# Shaping a Nanobody Interface on a RusA Family Endodeoxyribonuclease

## The two chains and the site

The target is a RusA family crossover junction endodeoxyribonuclease from Burkholderiaceae, possibly one domain of the full protein. Enzymes of this family cut the four-way DNA junctions that form during recombination. The binder is a nanobody of 116 residues, and both chains are numbered sequentially from their first residue.

Target sequence: MTLTAIRFVVPGQPVAKGRARARLSRTREGRDFIQQYTPADTRAYERSVAFEAKIAMERRTPITGALVLIVHAYFGIPASWPQWKQREARSGLVVPTGRPDWDNIGKICSDAMNKVVYRDDSAIVDACVRKRFSRDPRIEIEVRTLNPLRREEPELLDENMVSET

Starting nanobody sequence: QVQLQESGGGLVQAGGSLRLSCVASGRNISDDIVVWFRQAPGKERKFVAAIGEIYKRYAESVKGRFTISRDNAKNTVHLQMNSLKPEDTAVYYCHSFDLEDGEDYWGKGTQVTVSS

The two are predicted to dock like this:
Amino acid sequence: MTLTAIRFVVPGQPVAKGRARARLSRTREGRDFIQQYTPADTRAYERSVAFEAKIAMERRTPITGALVLIVHAYFGIPASWPQWKQREARSGLVVPTGRPDWDNIGKICSDAMNKVVYRDDSAIVDACVRKRFSRDPRIEIEVRTLNPLRREEPELLDENMVSET
Amino acid sequence: QVQLQESGGGLVQAGGSLRLSCVASGRNISDDIVVWFRQAPGKERKFVAAIGEIYKRYAESVKGRFTISRDNAKNTVHLQMNSLKPEDTAVYYCHSFDLEDGEDYWGKGTQVTVSS
Repeated sequence: MTLTAIRFVVPGQPVAKGRARARLSRTREGRDFIQQYTPADTRAYERSVAFEAKIAMERRTPITGALVLIVHAYFGIPASWPQWKQREARSGLVVPTGRPDWDNIGKICSDAMNKVVYRDDSAIVDACVRKRFSRDPRIEIEVRTLNPLRREEPELLDENMVSET
Repeated sequence: QVQLQESGGGLVQAGGSLRLSCVASGRNISDDIVVWFRQAPGKERKFVAAIGEIYKRYAESVKGRFTISRDNAKNTVHLQMNSLKPEDTAVYYCHSFDLEDGEDYWGKGTQVTVSS
């Protein structure tokens, strides 16, 4: 049974990949080096994405081959906004143009799915990230295989497949 | 060597309760996603409940009756099963997923039998 797509929702306000931070650390031999680390709120969100992804994958192994990633990030509508702006946010006339940036939202989602949905996010060859407002803040994620039916090469048999036919 | 050992299964009357335990040895599972699956005779393994660091998820058929919990001090995950029904009869498997390595670990299962 070949999995061609999964879809799942991560509830809550979308979080973007935080900038890696650095601190000076020291080896036991006394040599200084730069240590990189991920902020705690980014790690917590990545784990929530991984949890929802694992549940959506059930018992399946990671998908192989070229993949398409589609992310819809729905941000909460600020309660401080005037009613007309809240109405326009609900209808999509007003869209989130502030932080977090679309690419960082995509990155936290794709990083979180490594070794869960796919071995490595290098398999993602097409990606779409959309930012919208909603009364129900969440991220909706879809990962699907790229359609290989557009190949125009003939089907080839190897010697092992020929012996089975 | 990593091992998961399930316990707490047995025979119980409908409406009764059981508490399953999954104890891990050989590695710390406190950061893993731990999932209970069950397999009824002649059927595929089906999802029952999952627990991550913070989040929990239940199959619709067990919501309100089953509770998953974690005791990290004992490297153990529990499944409290209340209001048991004959259709809950199955072998229950503990599955731990290592987010760092992408490795899966499975227990050998514990039988739960619910009589009418």

All structures here are models, and every effect on binding is an estimate computed from them that no experiment has yet tested.

The site on the target is a helical stretch, R47 to I55, flanked by loop residues E58, R59, K115 and V116. It offers a greasy center, F51 and I55, within a largely basic surround of R47, K54, R59 and K115, with E52 as an acidic exception. In the starting model, the binder's I33, A50, Y55 and R57 lie against the target's F51. Its D31 and E53 form salt bridges with R47, R57 pairs with E52, and D104 pairs with K54. In CDR3, H95 hydrogen-bonds to K54, F97 rests on K54 and V116, and the backbone of E100 hydrogen-bonds to K115. The framework residues F37, R45 and W106 cover R59, while F47 touches I55.

## The greasy center around F51

The first mutant combines I33V in CDR1 with F97L and D101Y in CDR3. On a quick pass, the combination seems to hurt binding, with a large predicted loss. In the working design, I33 covers the target's F51 and K54, F97 covers K54 and V116, and D101 only grazes K115. The model of the mutant is too uncertain for its new contacts to be read. Valine and leucine are smaller than the side chains they replace, so poorer filling of the greasy surface may contribute, but the three changes cannot be separated. The working design stays as it is.

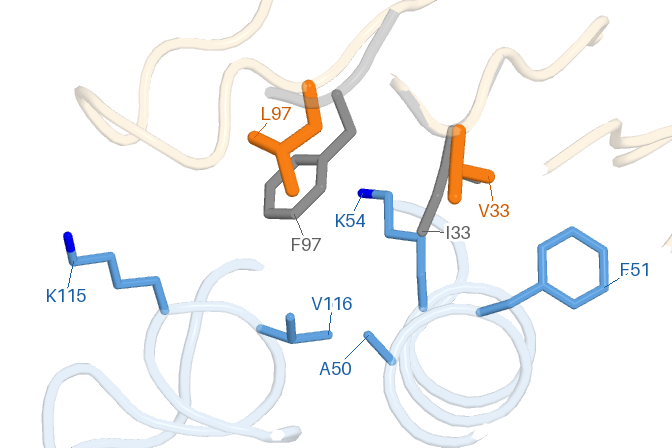
Close-up of I33V and F97L, with the old side chains in gray, the new ones in orange, and target residues A50, F51, K54, K115 and V116 in blue. In every panel, a dashed line is a polar contact in that particular model; the description keeps to bonds found in a majority of the models.

The next mutant carries a single change in CDR2, Y55L. Computed against the working design, it is positive for predicted binding, by a plain margin. Y55 lies on the target's S48 and F51; L55 keeps both and adds the side chain of E52. Elsewhere, the binder's L99 gains contact with the target's A50, while the binder's A50 loses I55 and H95 loses its hydrogen bond to K54. A flexible, wholly nonpolar side chain probably suits the surface beside F51 better than a tyrosine with its polar hydroxyl. Y55L is carried forward.

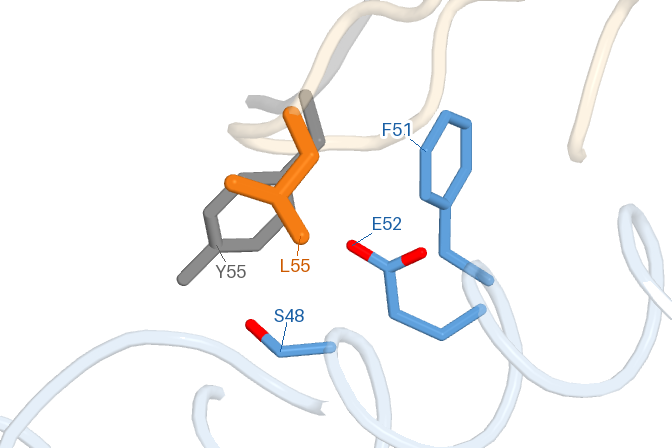
Close-up of Y55L beside target residues S48, F51 and E52.

## The CDR3 loop beside K54 and K115

Three changes now fall close together in CDR3: L99G, D101N and G102V. The mutant is expected to lose affinity for the target, and heavily. Before the changes, L99 touches the target's A50, while D101 and G102 make only marginal contact with K115. Afterwards the modeled placement cannot be trusted, so the contacts do not explain the result. Glycine at 99 removes a side chain and adds backbone freedom, which may unsettle the loop, but the changes are not tested apart. None is kept.

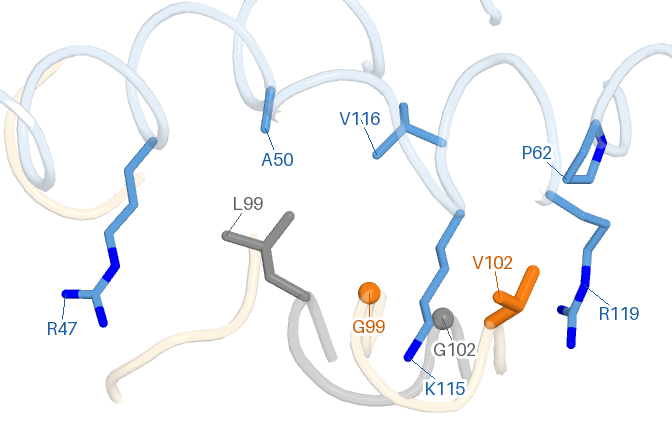
Close-up of L99G and G102V, with target residues R47, A50, P62, K115, V116 and R119.

D104L, also in CDR3, is tested alone. Placed in the working design, it unfavorably shifts predicted binding, by a plain margin. D104 forms a salt bridge with the target's K54, whereas L104 only brushes K54 and T61. H95 regains its hydrogen bond to K54, but L99 lets go of the target's A50. The likely reason is charge: leucine offers nothing to pair with a lysine's positive end. D104 remains in the working design.

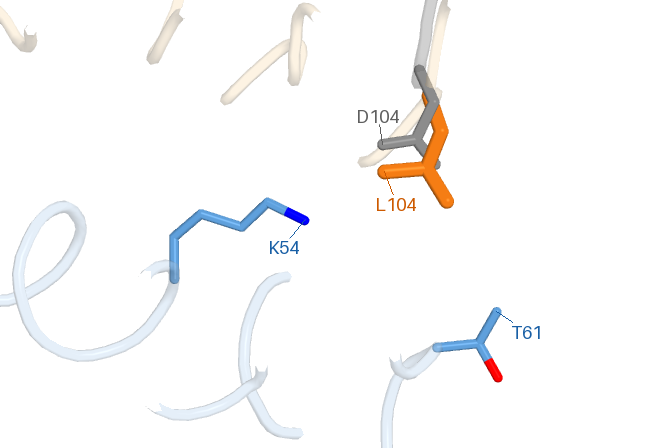
Close-up of D104L near target residues K54 and T61.

## The CDR2 turn and the CDR3 phenyl ring

I51P places a proline in CDR2. On a quick pass, it seems to hurt binding, with a large predicted loss. I51 itself has little to lose, since it makes only slight contact with the target's F51. The damage appears next to it: L55 loses S48, F51 and E52 together, while I33 picks up the target's A50. Proline restricts the backbone, so it probably disturbs the turn that presents L55. The change is set aside.

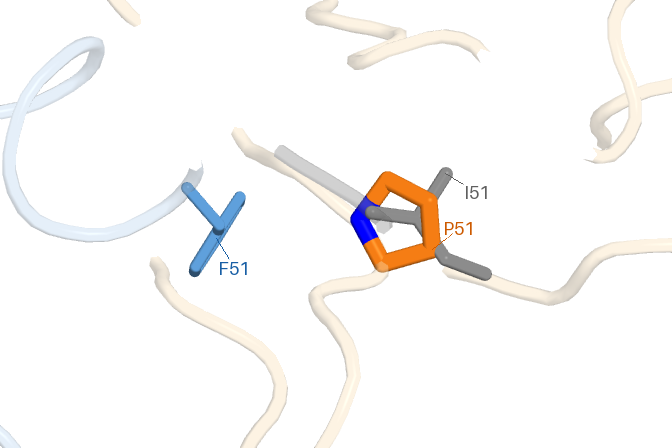
Close-up of I51P and target residue F51.

In CDR3, the next mutant is F97P, again a single change. Computed against the working design, it is strongly negative for predicted binding. F97 lies across the target's K54 and V116, and with proline the model no longer settles on a reliable placement. Proline removes the aromatic ring and stiffens the loop at once, and either effect could plausibly account for the loss. F97 stays.

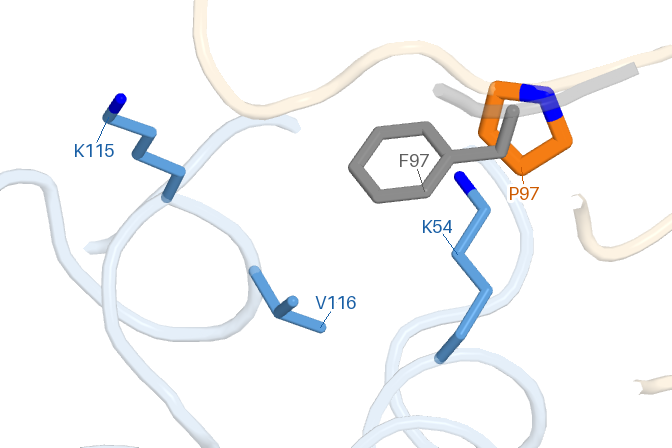
Close-up of F97P, with target residues K54, K115 and V116.

Back in CDR2, I51F is paired with L55I. The mutant is predicted to lose affinity for the target, by a plain margin. The new phenylalanine at binder position 51 makes no more than the slight contact with the target's F51 that isoleucine made. I55 keeps S48 and F51 but gives up E52, and H95 recovers its hydrogen bond to K54. Isoleucine is as greasy as leucine but branches closer to the backbone, so shape may matter at position 55, although the pair is not separated. Neither change is kept.

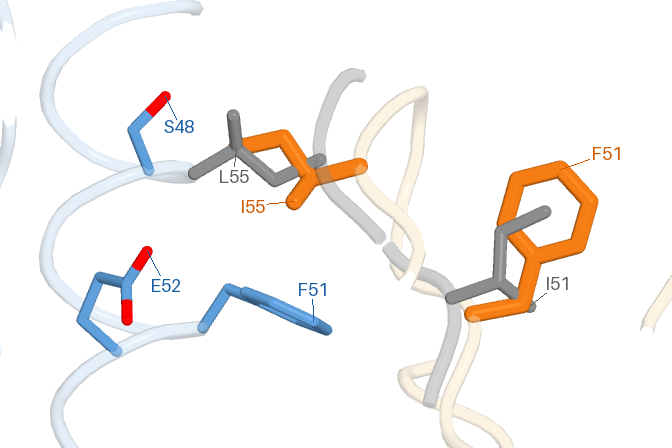
Close-up of L55I and I51F beside target residues S48, F51 and E52.

The following mutant joins G52L in CDR2 to E103I in CDR3. Placed in the working design, the pair favorably shifts predicted binding, by a plain margin. G52 hardly meets the target's F51, whereas L52 lies against both R47 and F51. Position 103 has no steady contact before or after. Around them, F37 reaches E58, while the binder's A50 and R57 reach I55. In exchange, D31 loses its salt bridge with R47, L55 loses E52 and L99 loses the target's A50. The added nonpolar surface at 52 is the likelier source of the gain, but E103I is never tested alone. Both changes are carried forward.

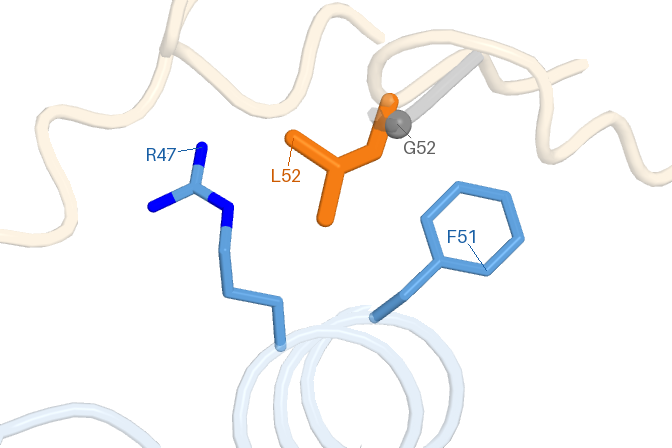
Close-up of G52L against target residues R47 and F51.

## The CDR3 tip at K115 and V116

D101T is a single change at the tip of CDR3. On a quick pass, it seems binding-neutral, a prediction of no clear difference. Aspartate and threonine both make only marginal contact with the target's K115. An acid beside a lysine might be expected to matter, but here it is probably too loosely placed to contribute much. The working design keeps D101.

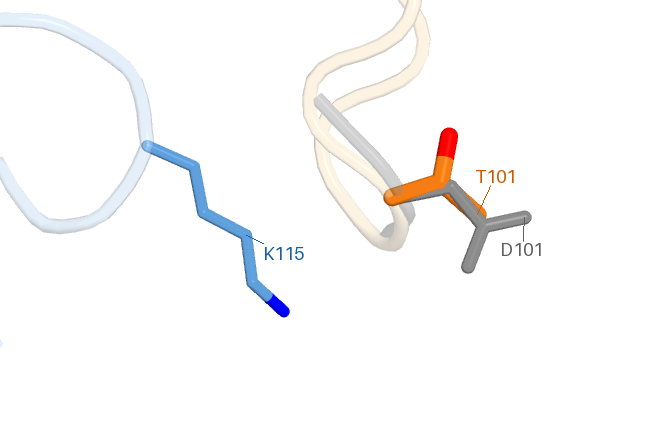
Close-up of D101T near target residue K115.

A wider combination follows: A50G in CDR2 with F97L and G102I in CDR3. Computed against the working design, it is negative for predicted binding, by a plain margin. G50 retains only faint contact with the target's F51 and I55, and L97 keeps K54 but loses V116. I102 does gain K115. Even so, the backbone hydrogen bond from E100 to K115 and the salt bridge from D104 to K54 both disappear, while F47 gains E58 and R57 touches E52 more closely. The smaller side chains at 50 and 97 probably cover the greasy surface less well, though the share of each change is unknown. None is kept.

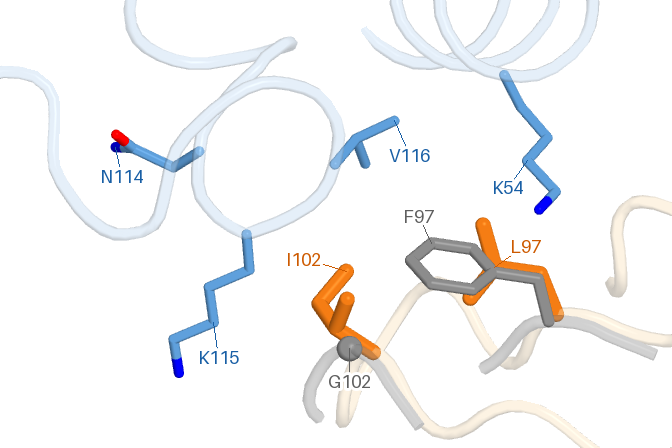
Close-up of F97L and G102I with target residues K54, N114, K115 and V116.

## CDR1 and the basic residues R47 and K54

D31R and I33R in CDR1 are now combined with I51L in CDR2. The mutant is expected to lose affinity for the target, by a large margin. In the working design, the backbone of D31 hydrogen-bonds to R47, I33 covers F51 and K54, and I51 barely meets F51. No dependable placement emerges for the mutant. Two new arginines facing a site that already holds R47 and K54 probably introduce charge repulsion, though I51L changes at the same time. The working design is unchanged.

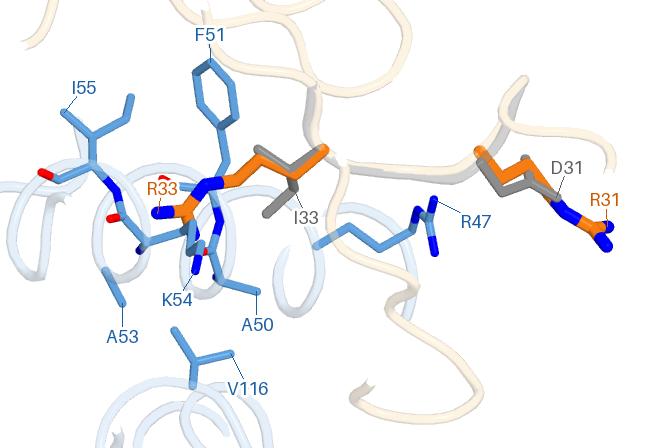
Close-up of I33R and D31R, with target residues R47, A50, F51, A53, K54, I55 and V116.

Another triple mutant joins I33L in CDR1, E53I in CDR2 and D104F in CDR3. Placed in the working design, it unfavorably shifts predicted binding, by a plain margin. L33 still covers the target's F51 and K54. I53, however, loses the salt bridge with R47, and F104 loses the one with K54. The binder also shifts in the model, dropping the D31 backbone hydrogen bond while L99 regains the target's A50. Replacing two acids with nonpolar side chains beside basic residues is the likely cost, though the two are not separated. All three changes are dropped.

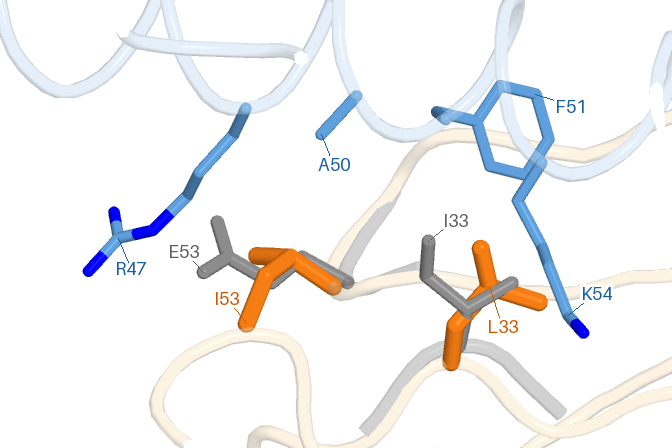
Close-up of I33L and E53I with target residues R47, A50, F51 and K54.

## The loop contact with K115

G102F adds a large aromatic side chain to the CDR3 tip. On a quick pass, it seems binding-neutral, with predicted affinity about where it was. F102 lies on the target's K115, which G102 only grazes. At the same time, H95 loses its hydrogen bond to K54 and the backbone of E100 loses K115. The new contact and the lost hydrogen bonds may roughly cancel. G102 stays.

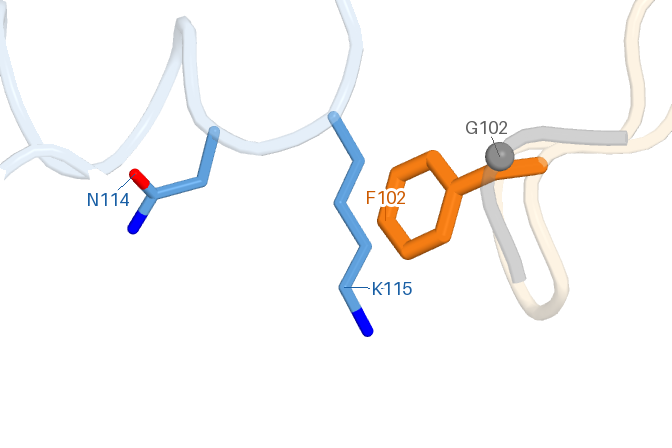
Close-up of G102F beside target residues N114 and K115.

## The charged rim from R47 to K54

Three conservative changes come next: E53D and R57K in CDR2, with D104N in CDR3. Computed against the working design, the combination is positive for predicted binding, by a plain margin. D53 keeps the salt bridge with the target's R47. K57 keeps the one with E52 and its contact with F51 and I55. N104 exchanges a salt bridge with K54 for a hydrogen bond. The binder settles into a slightly different pose, and the listed contacts, nearly all preserved, do not show where the gain arises. No single change can be credited. All three are carried forward.

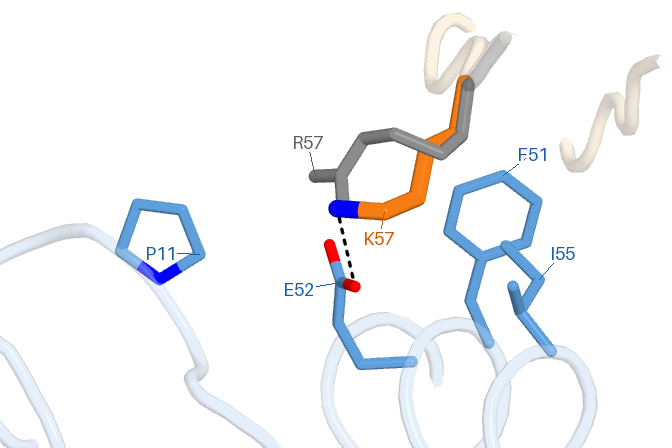
Close-up of R57K with target residues P11, F51, E52 and I55.

The next mutant pairs D31V in CDR1 with L52D in CDR2. It is predicted to lose affinity for the target, by a large margin. L52 covers R47 and F51; D52 keeps only F51. V31 has no steady contact, so the backbone hydrogen bond to R47 is gone. The pose moves again, and H95 now lies against K54. A charged aspartate is probably a poor substitute for leucine against an aromatic ring, although D31V may share the blame. Neither change is kept.

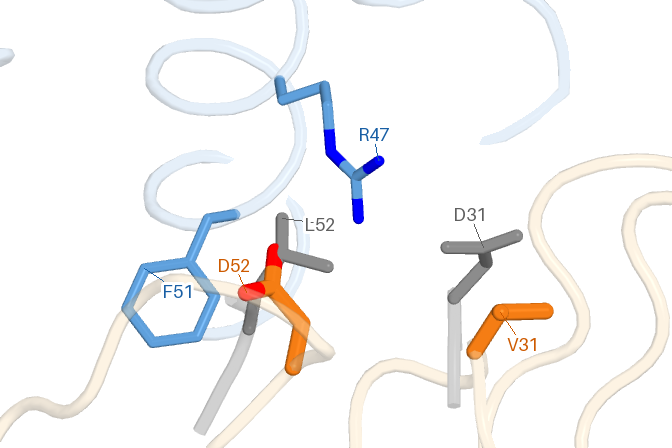
Close-up of L52D and D31V near target residues R47 and F51.

## The resulting interface

The best design overall is therefore the one carrying Y55L, G52L, E103I, E53D, R57K and D104N, and it is predicted to bind far better than the starting nanobody.

Final nanobody sequence: QVQLQESGGGLVQAGGSLRLSCVASGRNISDDIVVWFRQAPGKERKFVAAILDILKKYAESVKGRFTISRDNAKNTVHLQMNSLKPEDTAVYYCHSFDLEDGINYWGKGTQVTVSS

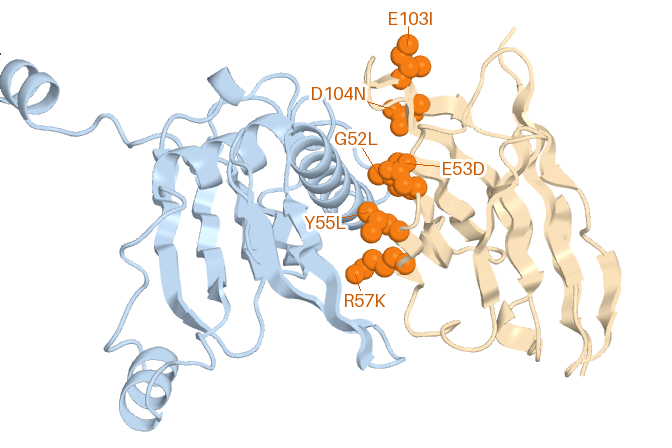
The whole final complex, with the target in pale blue, the binder in pale orange, and the side chains that differ from the start as orange spheres.

## What this target wants from a binder

The predictions favor a nonpolar patch over the target's F51, ringed by polar side chains matched to its charged neighbors. Binder positions 33, 50, 52 and 55 carry the patch. Leucine at 55 has the clearest support, since Y55L is tested alone; leucine at 52 is well supported by its contacts, but arrives with E103I. Position 33 appears to need a nonpolar side chain, and every change tried there falls in a losing combination. The same caution applies to A50.

Around the patch, an acid at 53 suits R47 and a basic residue at 57 suits E52. Position 104 needs a polar partner for K54: aspartate and asparagine both serve, while leucine alone costs predicted binding. F97 is best kept aromatic over K54 and V116, with proline clearly disfavored and leucine seen only in losing combinations.

The CDR3 tip near K115 is more forgiving, as D101T and G102F each leave the prediction about level. What the predictions advise against is proline at 51 or 97, a nonpolar residue at 104 and, with less certainty because other changes came along, added positive charge in CDR1 or an acid at 52.